User: How does a nanobody grip a site where greasy loop residues sit beside helices bearing polar and charged groups? It has to cover the first kind without leaving the second buried and unpaired. The target is a DUF4325 domain-containing protein from Bacteroidota.

Target: MSTIIIREIIKGDIAVSTSDGDLIHDLITDYLKKNETVAVDFEGISIMTTAFLNAAIGQLYSNPTYSDDFLNKYLNLKNVAKEDRILFSEVVKRAKEYFRDKDRFEDSTNSIINGD

Starting nanobody: QWQLVESGGGLVQAGGSLRLSCTASGFTVSIYLMGWYRQTAGNEREWVAFIYSGGRTKYADSVKGRFTISRDNAKNTVYLQMNSLKPEDTAVYYCAAYVDRPRGPRYYNDAYWGQGTPVTVSS

Co-folded model of the target and the binder:
């Protein structure tokens, strides 16, 4: 499994820009297009914004090409600091809320949900 | 219009203290990532300290234990308290804001900078 080391790609420990996020995203998609697993390593990242994280990771959940099941299998996130986990939750939740294919897929799989 | 204005820089002897201020207009500092960078001539800006919207702070190793970032939401101002200053802390200090602007499913982020406030630490 190949590993994308963020601090090496962006040449620093400040993961804040959309452009750096897009760079990481493009590297991830190079593996996903080939049905290859990839890890993204957050070791040594001192500062991270929702803009970076949305560009790098959130875009994948916004893309109708990649289902949740596919991303769970092929995309691995490593060394995410505990204090940064809330940023991931916010970004992924927002990315999913805006995607019709994701909503339609989820609606399809959840069509037999017990009513509350 | 968005604006960041730094103040509080100056000349201080080694071992001394300064408090830098960064007052924002056009946006609310408490809901964005705010921070301080510094730059010496001929070098890239290096980050010094950040404060997240929730109040979590981060410090560069070179200033940890000596510098404290804080904010006063009523004054829309971020501070950098710099203690035990060393000649190596001599730089122009810049306030920065990372403003996430949602646009549909994406966040746009602009790094917004003040004009800088010079700090000189004499030996």
């Amino acid at each position: 499994m190949s590993t994308i080391i963020i601090r090496e790609i962006i040449k620093g420990d400040i993961a804040v820009s959309t452009s750096d996020g897009d760079l990481i995203h493009d590297l991830i998609t190079d593996y996903l297009k080939k049905n290859e697993t990839v890890a993204v390593d957050f070791e040594g990242i001192s500062i991270m914004t929702t803009a970076f994280l949305n560009a790098a990771i959130g875009q994948l959940y916004s893309n109708p090409t990649y289902s949740d099941d596919f991303l769970n299998k092929y995309l691995n996130l490593k060394n995410v600091a505990k204090e940064d986990r809330i940023l991931f939750s916010e970004v992924v939740k927002r990315a999913k809320e805006y995607f019709r294919d994701k909503d339609r897929f989820e609606d399809s799989t959840n069509s037999i949900i017990n009513g509350d | 219009q968005w604006q960041l204005v730094e103040s509080g820089g100056g000349l201080v002897q080694a071992g001394g203290s300064l408090r830098l201020s960064c007052t924002a207009s056009g946006f609310t500092v408490s809901i964005y990532l705010m921070g301080w960078y510094r730059q010496t001539a001929g070098n890239e800006r290096e980050w010094v300290a950040f404060i997240y919207s929730g109040g979590r702070t981060k410090y560069a190793d070179s200033v940890k234990g000596r510098f404290t970032i804080s904010r006063d939401n009523a004054k829309n101002t971020v501070y950098l308290q710099m203690n035990s200053l060393k000649p190596e802390d001599t730089a122009v200090y810049y306030c920065a804001a990372y403003v996430d602007r949602p646009r549909g499913p994406r966040y746009y982020n602009d790094a917004y900078w003040g004009q800088g406030t010079p700090v000189t630490v004499s030996s």

Reply: The starting binder sets its framework and CDR2 against the target's loops and extends CDR3 over the helices. All structures and outcomes here are computed predictions, not measurements. Numbering runs sequentially along each chain rather than by an antibody scheme.

User: The binder's Tyr32, in CDR1, has no steady contact with the target. Would Tyr32Asp be a step backward?

Reply: No, a predicted step forward, and it becomes the running best. Asp32 just brushes the target's Thr50. A short polar side chain may suit this edge better than a bulky ring, though so light a contact explains little.

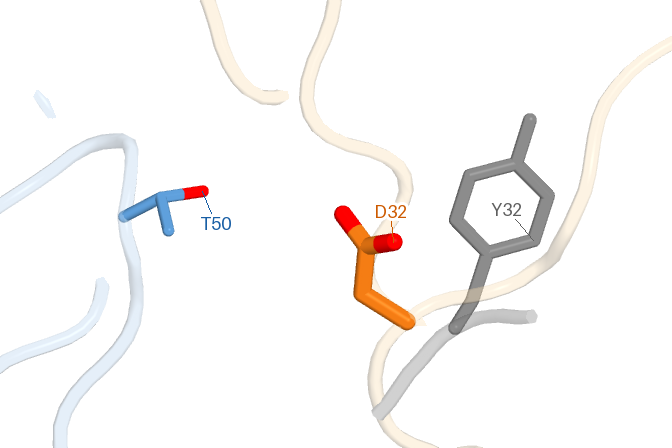
Tyr32Asp, with the old side chain in gray, the new one in orange and the target's Thr50 in blue. Only one of the repeated predictions is pictured each time, with dashes for its possible hydrogen bonds; the text counts only contacts that most of the models share.

User: Arg101, in CDR3, also lacks a steady partner. Real talk, is Arg101Val bad news for binding?

Reply: No, the prediction is neutral news, so the running best stays. Val101 finds no partner either. The binder's Asp100 loses its contacts with target Ala51, and its Tyr107 loses a backbone hydrogen bond to target Thr18, at no evident net cost.

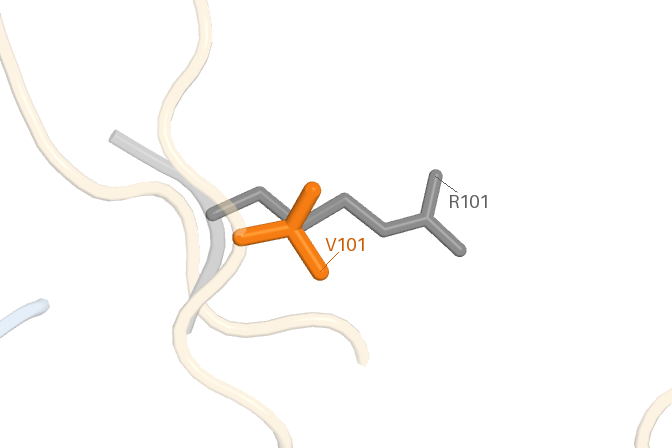
Arg101Val, with no target residue near enough to draw.

User: In the binder, Leu33 of CDR1 grazes target Val16, Ile47 and Thr49, Phe50 of CDR2 rests on target Ile47, and Gly104 of CDR3 skims target Arg94 and Tyr98. Does Leu33Thr+Phe50Trp+Gly104Asn make it stickier?

Reply: No, it is predicted to be far less sticky, and no reliable bound arrangement emerges. The larger tryptophan might crowd target Ile47, but the three changes cannot be separated.

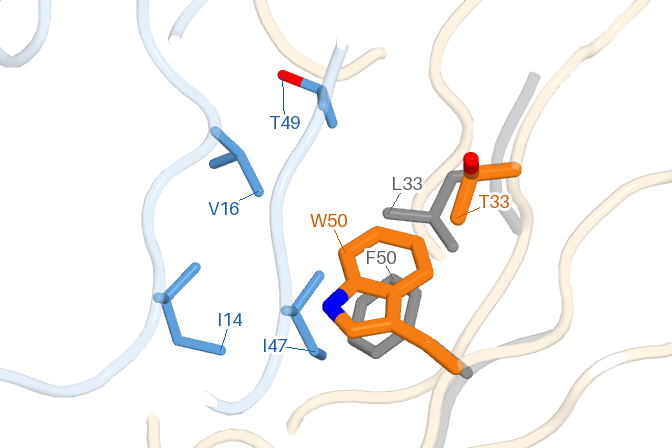
Phe50Trp and Leu33Thr laid onto the earlier design's pose, with target Ile14, Val16, Ile47 and Thr49.

User: CDR3's Arg106 forms a salt bridge with target Asp22 and a hydrogen bond with target Gln59. Is Arg106Gly an upgrade or a downgrade?

Reply: Neither; it is modelled as a sideways move and is not kept. Gly106 makes no lasting contact, the binder shifts, and its Pro105 leaves target Tyr98. The arginine's polar links may be worth little because water competes for the same groups.

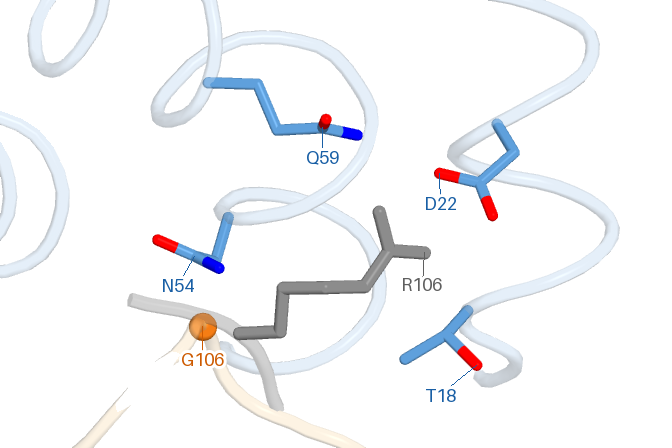
Arg106Gly, with target Thr18, Asp22, Asn54 and Gln59.

User: The binder's Asp32 brushes target Thr50, while in CDR3 Pro105 lies against target Tyr98 and Ala111 has no steady contact. Would Asp32Tyr+Pro105Tyr+Ala111Leu be a step backward?

Reply: Yes, predicted binding worsens. Tyr105 meets target Gln59 and Tyr98, with a backbone hydrogen bond to the latter, while Tyr32 and Leu111 engage nothing steadily. Undoing the first step plausibly contributes, though the other changes may share the blame.

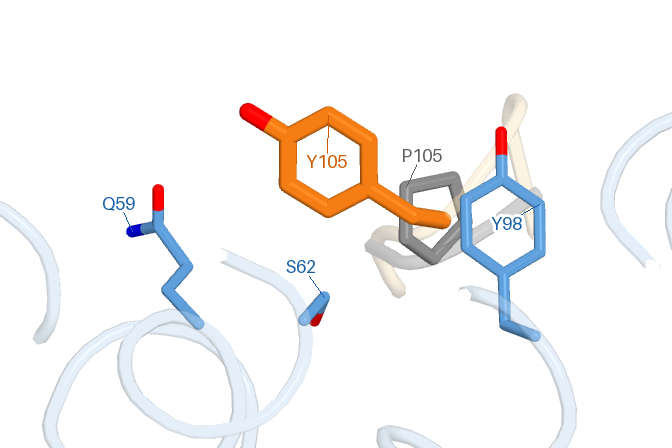
Pro105Tyr, with target Gln59, Ser62 and Tyr98.

User: CDR3's Asn109 hydrogen-bonds with target Val16 and Thr18 and sits against Ser17 and Ala51. The binder's Phe50 covers target Ile47, and its Gly104 skims target Arg94 and Tyr98. Is Phe50Asn+Gly104Met+Asn109Asp bad news?

Reply: Yes, computed binding suffers badly, and the binder cannot be placed with confidence. Losing a nonpolar ring could hurt, as could putting a charge beside the target's backbone, but neither is tested alone here.

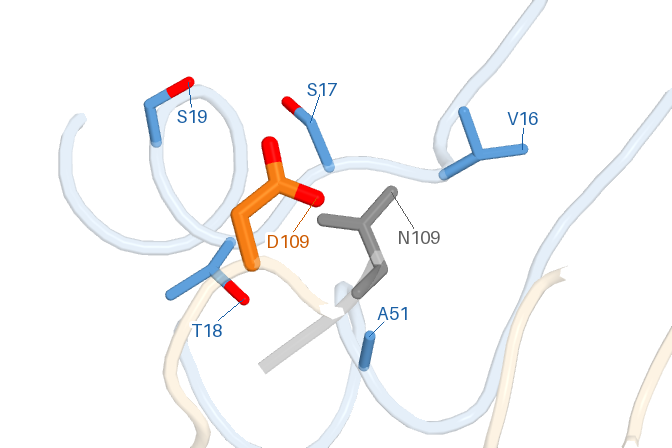
Asn109Asp, with target Val16, Ser17, Thr18, Ser19 and Ala51.

User: Take the binder's ring on target Ile47 by itself. Does Phe50Val make the binder stickier?

Reply: No, far less sticky in the prediction, with no dependable pose. Valine is hydrophobic too, so greasiness alone seems insufficient. The position probably needs phenylalanine's reach and flat face to cover that isoleucine.

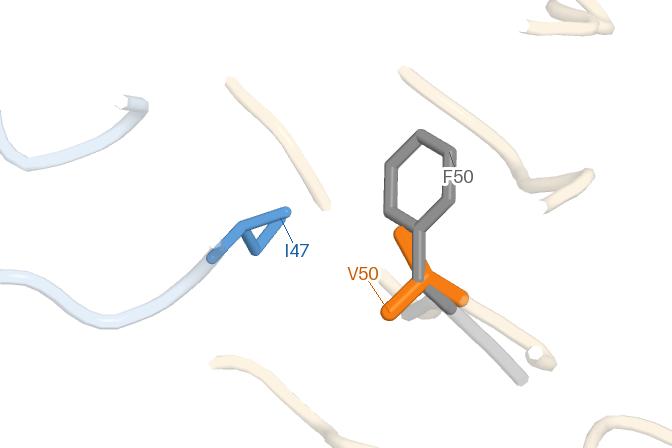
Phe50Val, with target Ile47.

User: Tyr52, in CDR2, hydrogen-bonds to the backbone of target Met48. Is Tyr52Leu an upgrade or a downgrade?

Reply: A predicted downgrade. Leu52 only grazes target Ile47 and Met48, and the binder's framework Trp47 slips off target Ser46. Leucine has no hydroxyl, so the missing hydrogen bond is a likely cause, and some new packing by CDR1 does not make up for it.

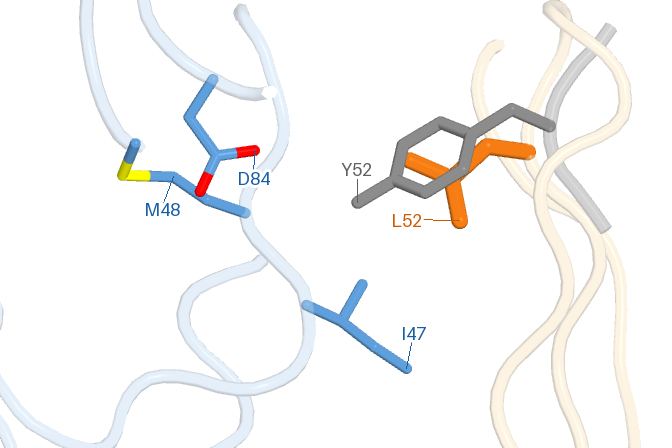
Tyr52Leu, with target Ile47, Met48 and Asp84.

User: CDR2's Lys58 leans on target Ile47 and forms a salt bridge with target Glu83. Would Lys58Tyr be a step backward?

Reply: Yes, modelled binding worsens sharply. There is no trustworthy pose to read contacts from. Either the lost charge or the rigid ring could be responsible, and this step cannot tell them apart.

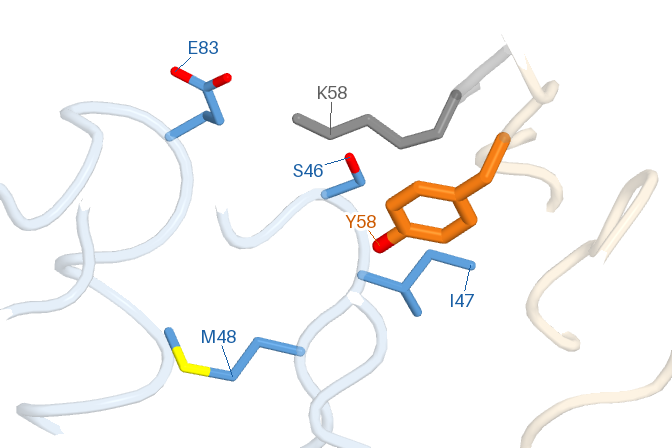
Lys58Tyr, with target Ser46, Ile47, Met48 and Glu83.

User: Back to the binder's Arg106, paired with target Asp22 and Gln59. Real talk, is Arg106His bad news for binding?

Reply: No, it is expected to be neutral, and arginine stays. His106 rests against target Gln59 without the salt bridge, while the binder's Asp100 gains one with target Arg94. As with glycine, the link to target Asp22 looks dispensable.

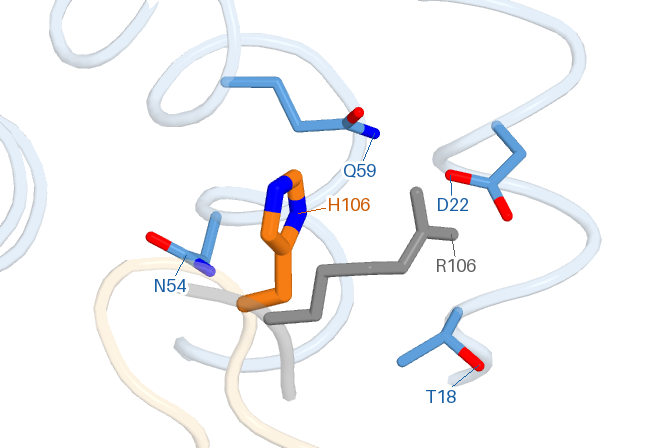
Arg106His, with target Thr18, Asp22, Asn54 and Gln59.

User: The binder has its own Tyr98, in CDR3, which presses on target Val16. Does Tyr98Ile make it stickier?

Reply: No, it is predicted to be less sticky, and its placement becomes uncertain. A shorter, branched side chain may be unable to span the gap to target Val16.

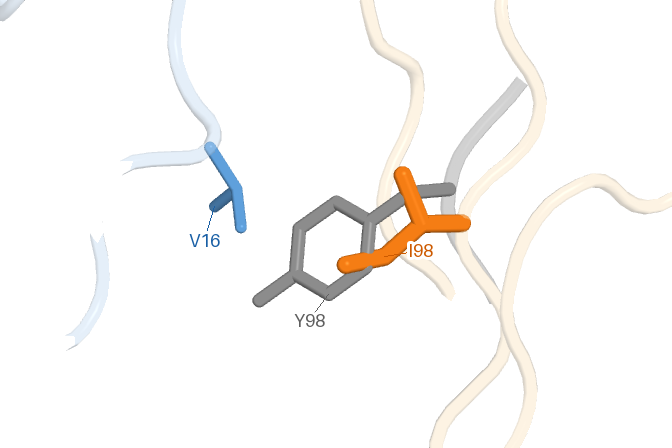
The binder's Tyr98Ile, with target Val16.

User: With a larger ring at that same contact with target Val16, is the binder's Tyr98Trp an upgrade or a downgrade?

Reply: A downgrade, as computed. Trp98 reaches both Val16 and Thr49 on the target, but the binder's Trp47 loses its packing against target Ile47. The extra bulk may gain one contact by disturbing the fit nearby.

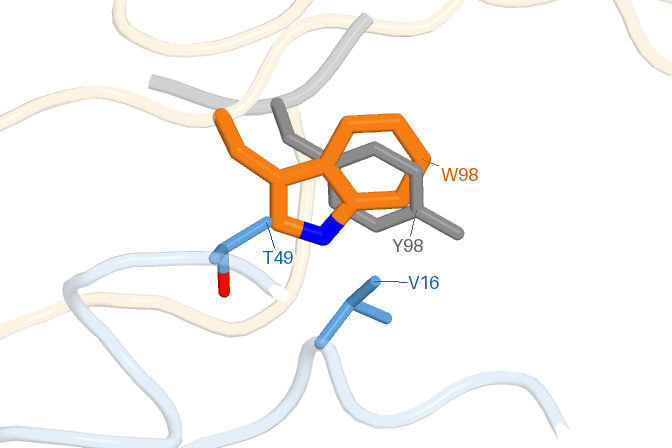
The binder's Tyr98Trp, with target Val16 and Thr49.

User: The binder's Lys58 still touches target Ile47 and pairs with target Glu83. Would Lys58His be a step backward?

Reply: Yes, predicted binding weakens. His58 stays against target Ile47 and hydrogen-bonds to the backbone of target Ser46, but the salt bridge is gone. Like tyrosine, it adds a ring while removing a charge, so the cause remains open.

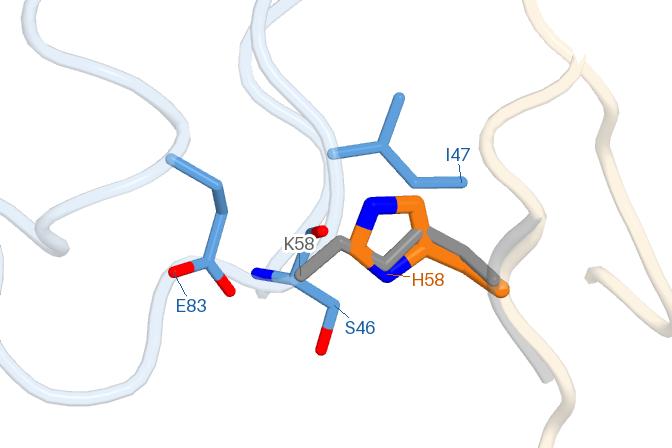
Lys58His, with target Ser46, Ile47 and Glu83.

User: CDR3's Pro105 lies against the target's Tyr98. Is Pro105Leu bad news for binding?

Reply: No, neutral news in the prediction, and the running best is unchanged. Leu105 covers the same ring, although the binder's Tyr107 loses a backbone hydrogen bond to target Asn54. Proline's rigidity seems unnecessary for this nonpolar contact.

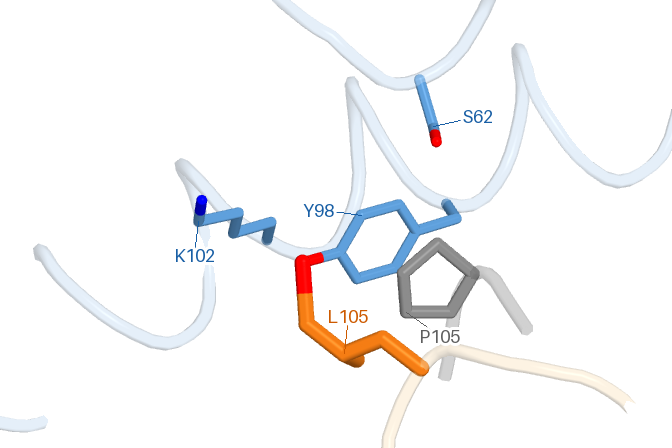
Pro105Leu, with target Ser62, Tyr98 and Lys102.

User: Val29 in CDR1, and Arg101 and Arg103 in CDR3, all lack steady target contacts. Does Val29Ser+Arg101Val+Arg103Pro make the binder stickier?

Reply: Yes, it is predicted to be stickier, and all three changes enter the running best. The pose shifts, with Pro103 settling against target Arg94 and Tyr98. Val101 meets target Ala51 and makes a backbone hydrogen bond to target Thr50, while Ser29 stays unengaged. Elsewhere, the binder's Asp100 pairs with target Arg94, its Tyr98 reaches target Thr49, and its Asp110 meets target Ser17.

Shedding positive charge near target Arg94 and stiffening the loop may help CDR3 seat. No single change can take the credit, and Arg101Val alone is neutral.

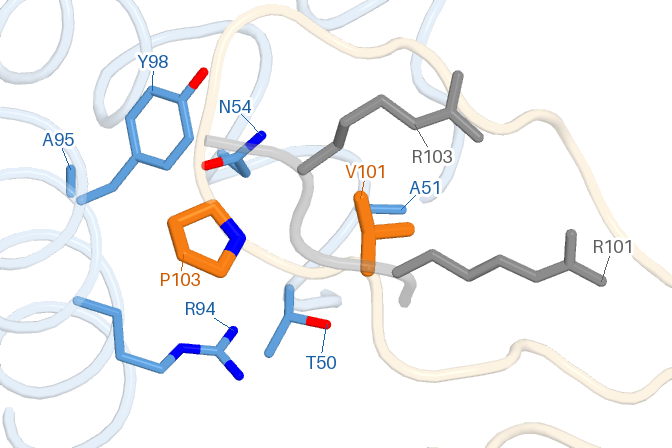
Arg103Pro and Arg101Val, with the old binder laid onto the new pose beside target Thr50, Ala51, Asn54, Arg94, Ala95 and Tyr98.

User: The binder's Tyr98 now spans target Val16 and Thr49. Is Tyr98Val an upgrade or a downgrade?

Reply: A modelled downgrade. Val98 keeps target Thr49 but loses Val16. With isoleucine and tryptophan also faring worse, tyrosine appears to offer enough reach without excess bulk.

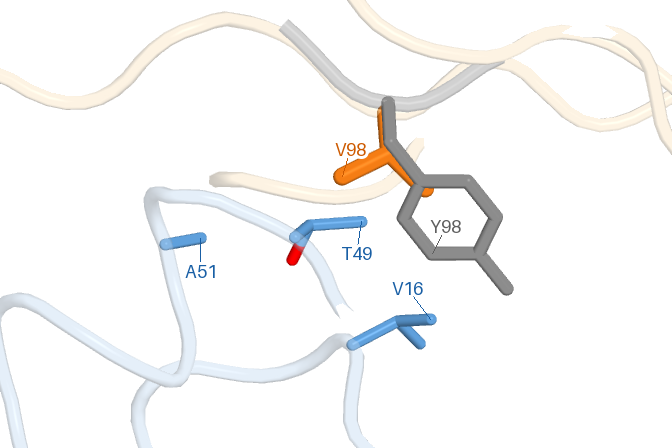
The binder's Tyr98Val, with target Val16, Thr49 and Ala51.

User: In this running best, Lys58 still lies along target Ile47 and bridges to target Glu83. Would Lys58Val be a step backward?

Reply: No, a step forward in predicted binding, and it becomes the running best. Val58 keeps the contact with target Ile47 and gives up the salt bridge, so that charge pair is not essential here. A compact hydrophobic group seems to suit the spot. Tyrosine and histidine may therefore suffer from their shape, although those changes sit in an earlier design.

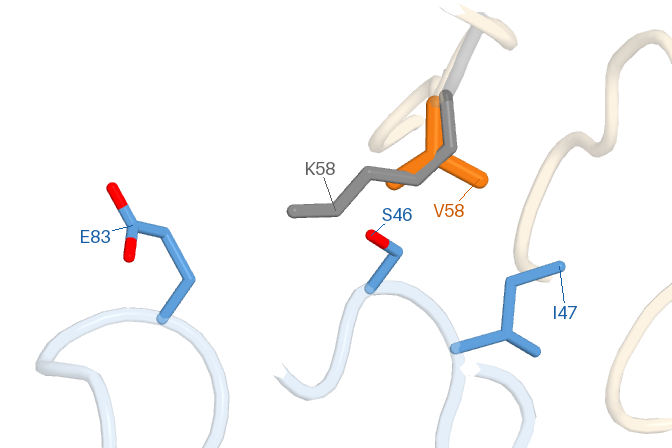
Lys58Val, with target Ser46, Ile47 and Glu83.

User: In CDR3, Val99 grazes target Thr50, Gly104 skims target Tyr98, and Arg106 pairs with target Asp22. Real talk, is Val99Leu+Gly104Met+Arg106Asn bad news?

Reply: Yes, binding is expected to suffer. Leu99 still only grazes target Thr50, and neither Met104 nor Asn106 holds a contact. The binder's Asp110 also loses its packing on target Ser17 and its bond to the backbone of target Thr18. Since position 106 tolerates other changes, lost glycine flexibility is one suspect, but it is not isolated.

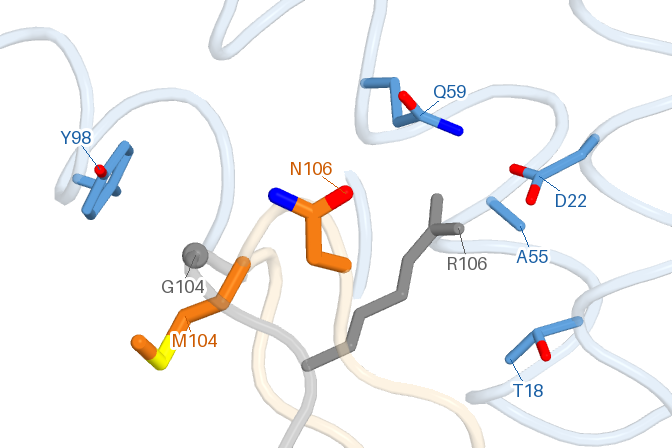
Gly104Met and Arg106Asn, with target Thr18, Asp22, Ala55, Gln59 and Tyr98.

User: CDR3's Asp100 hydrogen-bonds to target Thr50 and forms a salt bridge with target Arg94. Does Asp100Gln make the binder stickier?

Reply: No, less sticky by prediction. Gln100 makes only glancing contact with both partners. The binder's Tyr37 also comes off target Ile14, and its Val58 off target Ile47. A longer, neutral amide probably cannot stand in for a short carboxylate that serves a hydroxyl and a positive charge together.

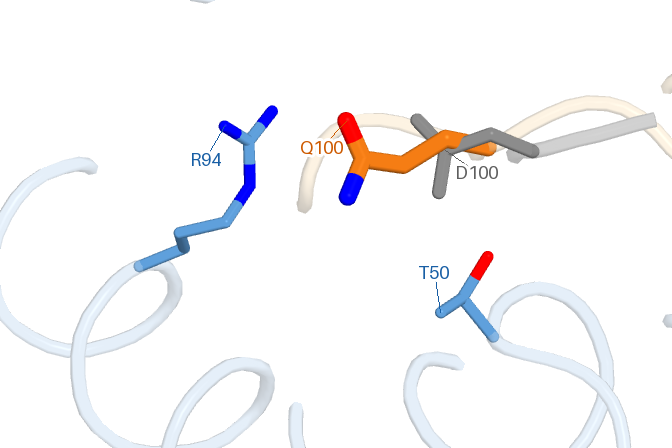
Asp100Gln, with target Thr50 and Arg94.

User: Which design comes out best overall?

Reply: The one carrying Val29Ser+Tyr32Asp+Lys58Val+Arg101Val+Arg103Pro. It is predicted to bind far better than the start, and its interface is modelled with confidence.

Final nanobody: QWQLVESGGGLVQAGGSLRLSCTASGFTSSIDLMGWYRQTAGNEREWVAFIYSGGRTVYADSVKGRFTISRDNAKNTVYLQMNSLKPEDTAVYYCAAYVDVPPGPRYYNDAYWGQGTPVTVSS

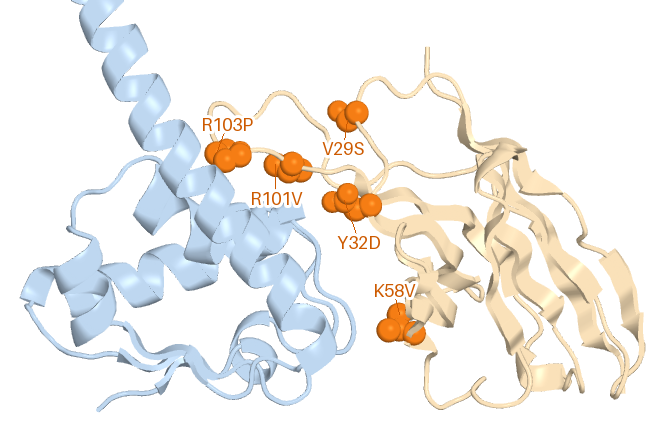
The whole final complex, with the target in pale blue, the binder in pale orange and the side chains that differ from the start as orange spheres.

User: So what does this target want from a binder?

Reply: The predictions favor closely fitted nonpolar cover for target Ile47, supplied by the binder's Trp47, the ring of Phe50 and a compact Val58. They also favor tyrosine at binder position 52, bonding to the backbone of target Met48, and at position 98, spanning target Val16 and Thr49.

Along the helices, they favor short acidic side chains on the binder, with Asp32 bonding to target Thr50 and Asp100 to both Thr50 and Arg94. The binder's Val101 and Pro103, gained together with Ser29, add small nonpolar surfaces against target Ala51, Arg94, Ala95 and Tyr98. Its Arg56 pairs with target Asp84 and its Asp110 bonds to target Thr18, though these, like Trp47, are never varied.

The predictions argue against shrinking the binder's Phe50, putting rings at 58, replacing its Tyr52 or Tyr98, or neutralizing Asp100. Its Gly104 deserves caution, although it is only changed in combination. Salt bridges need judging one by one: those from binder positions 58 and 106 appear expendable, while the fit around target Ile47 seems to matter far more.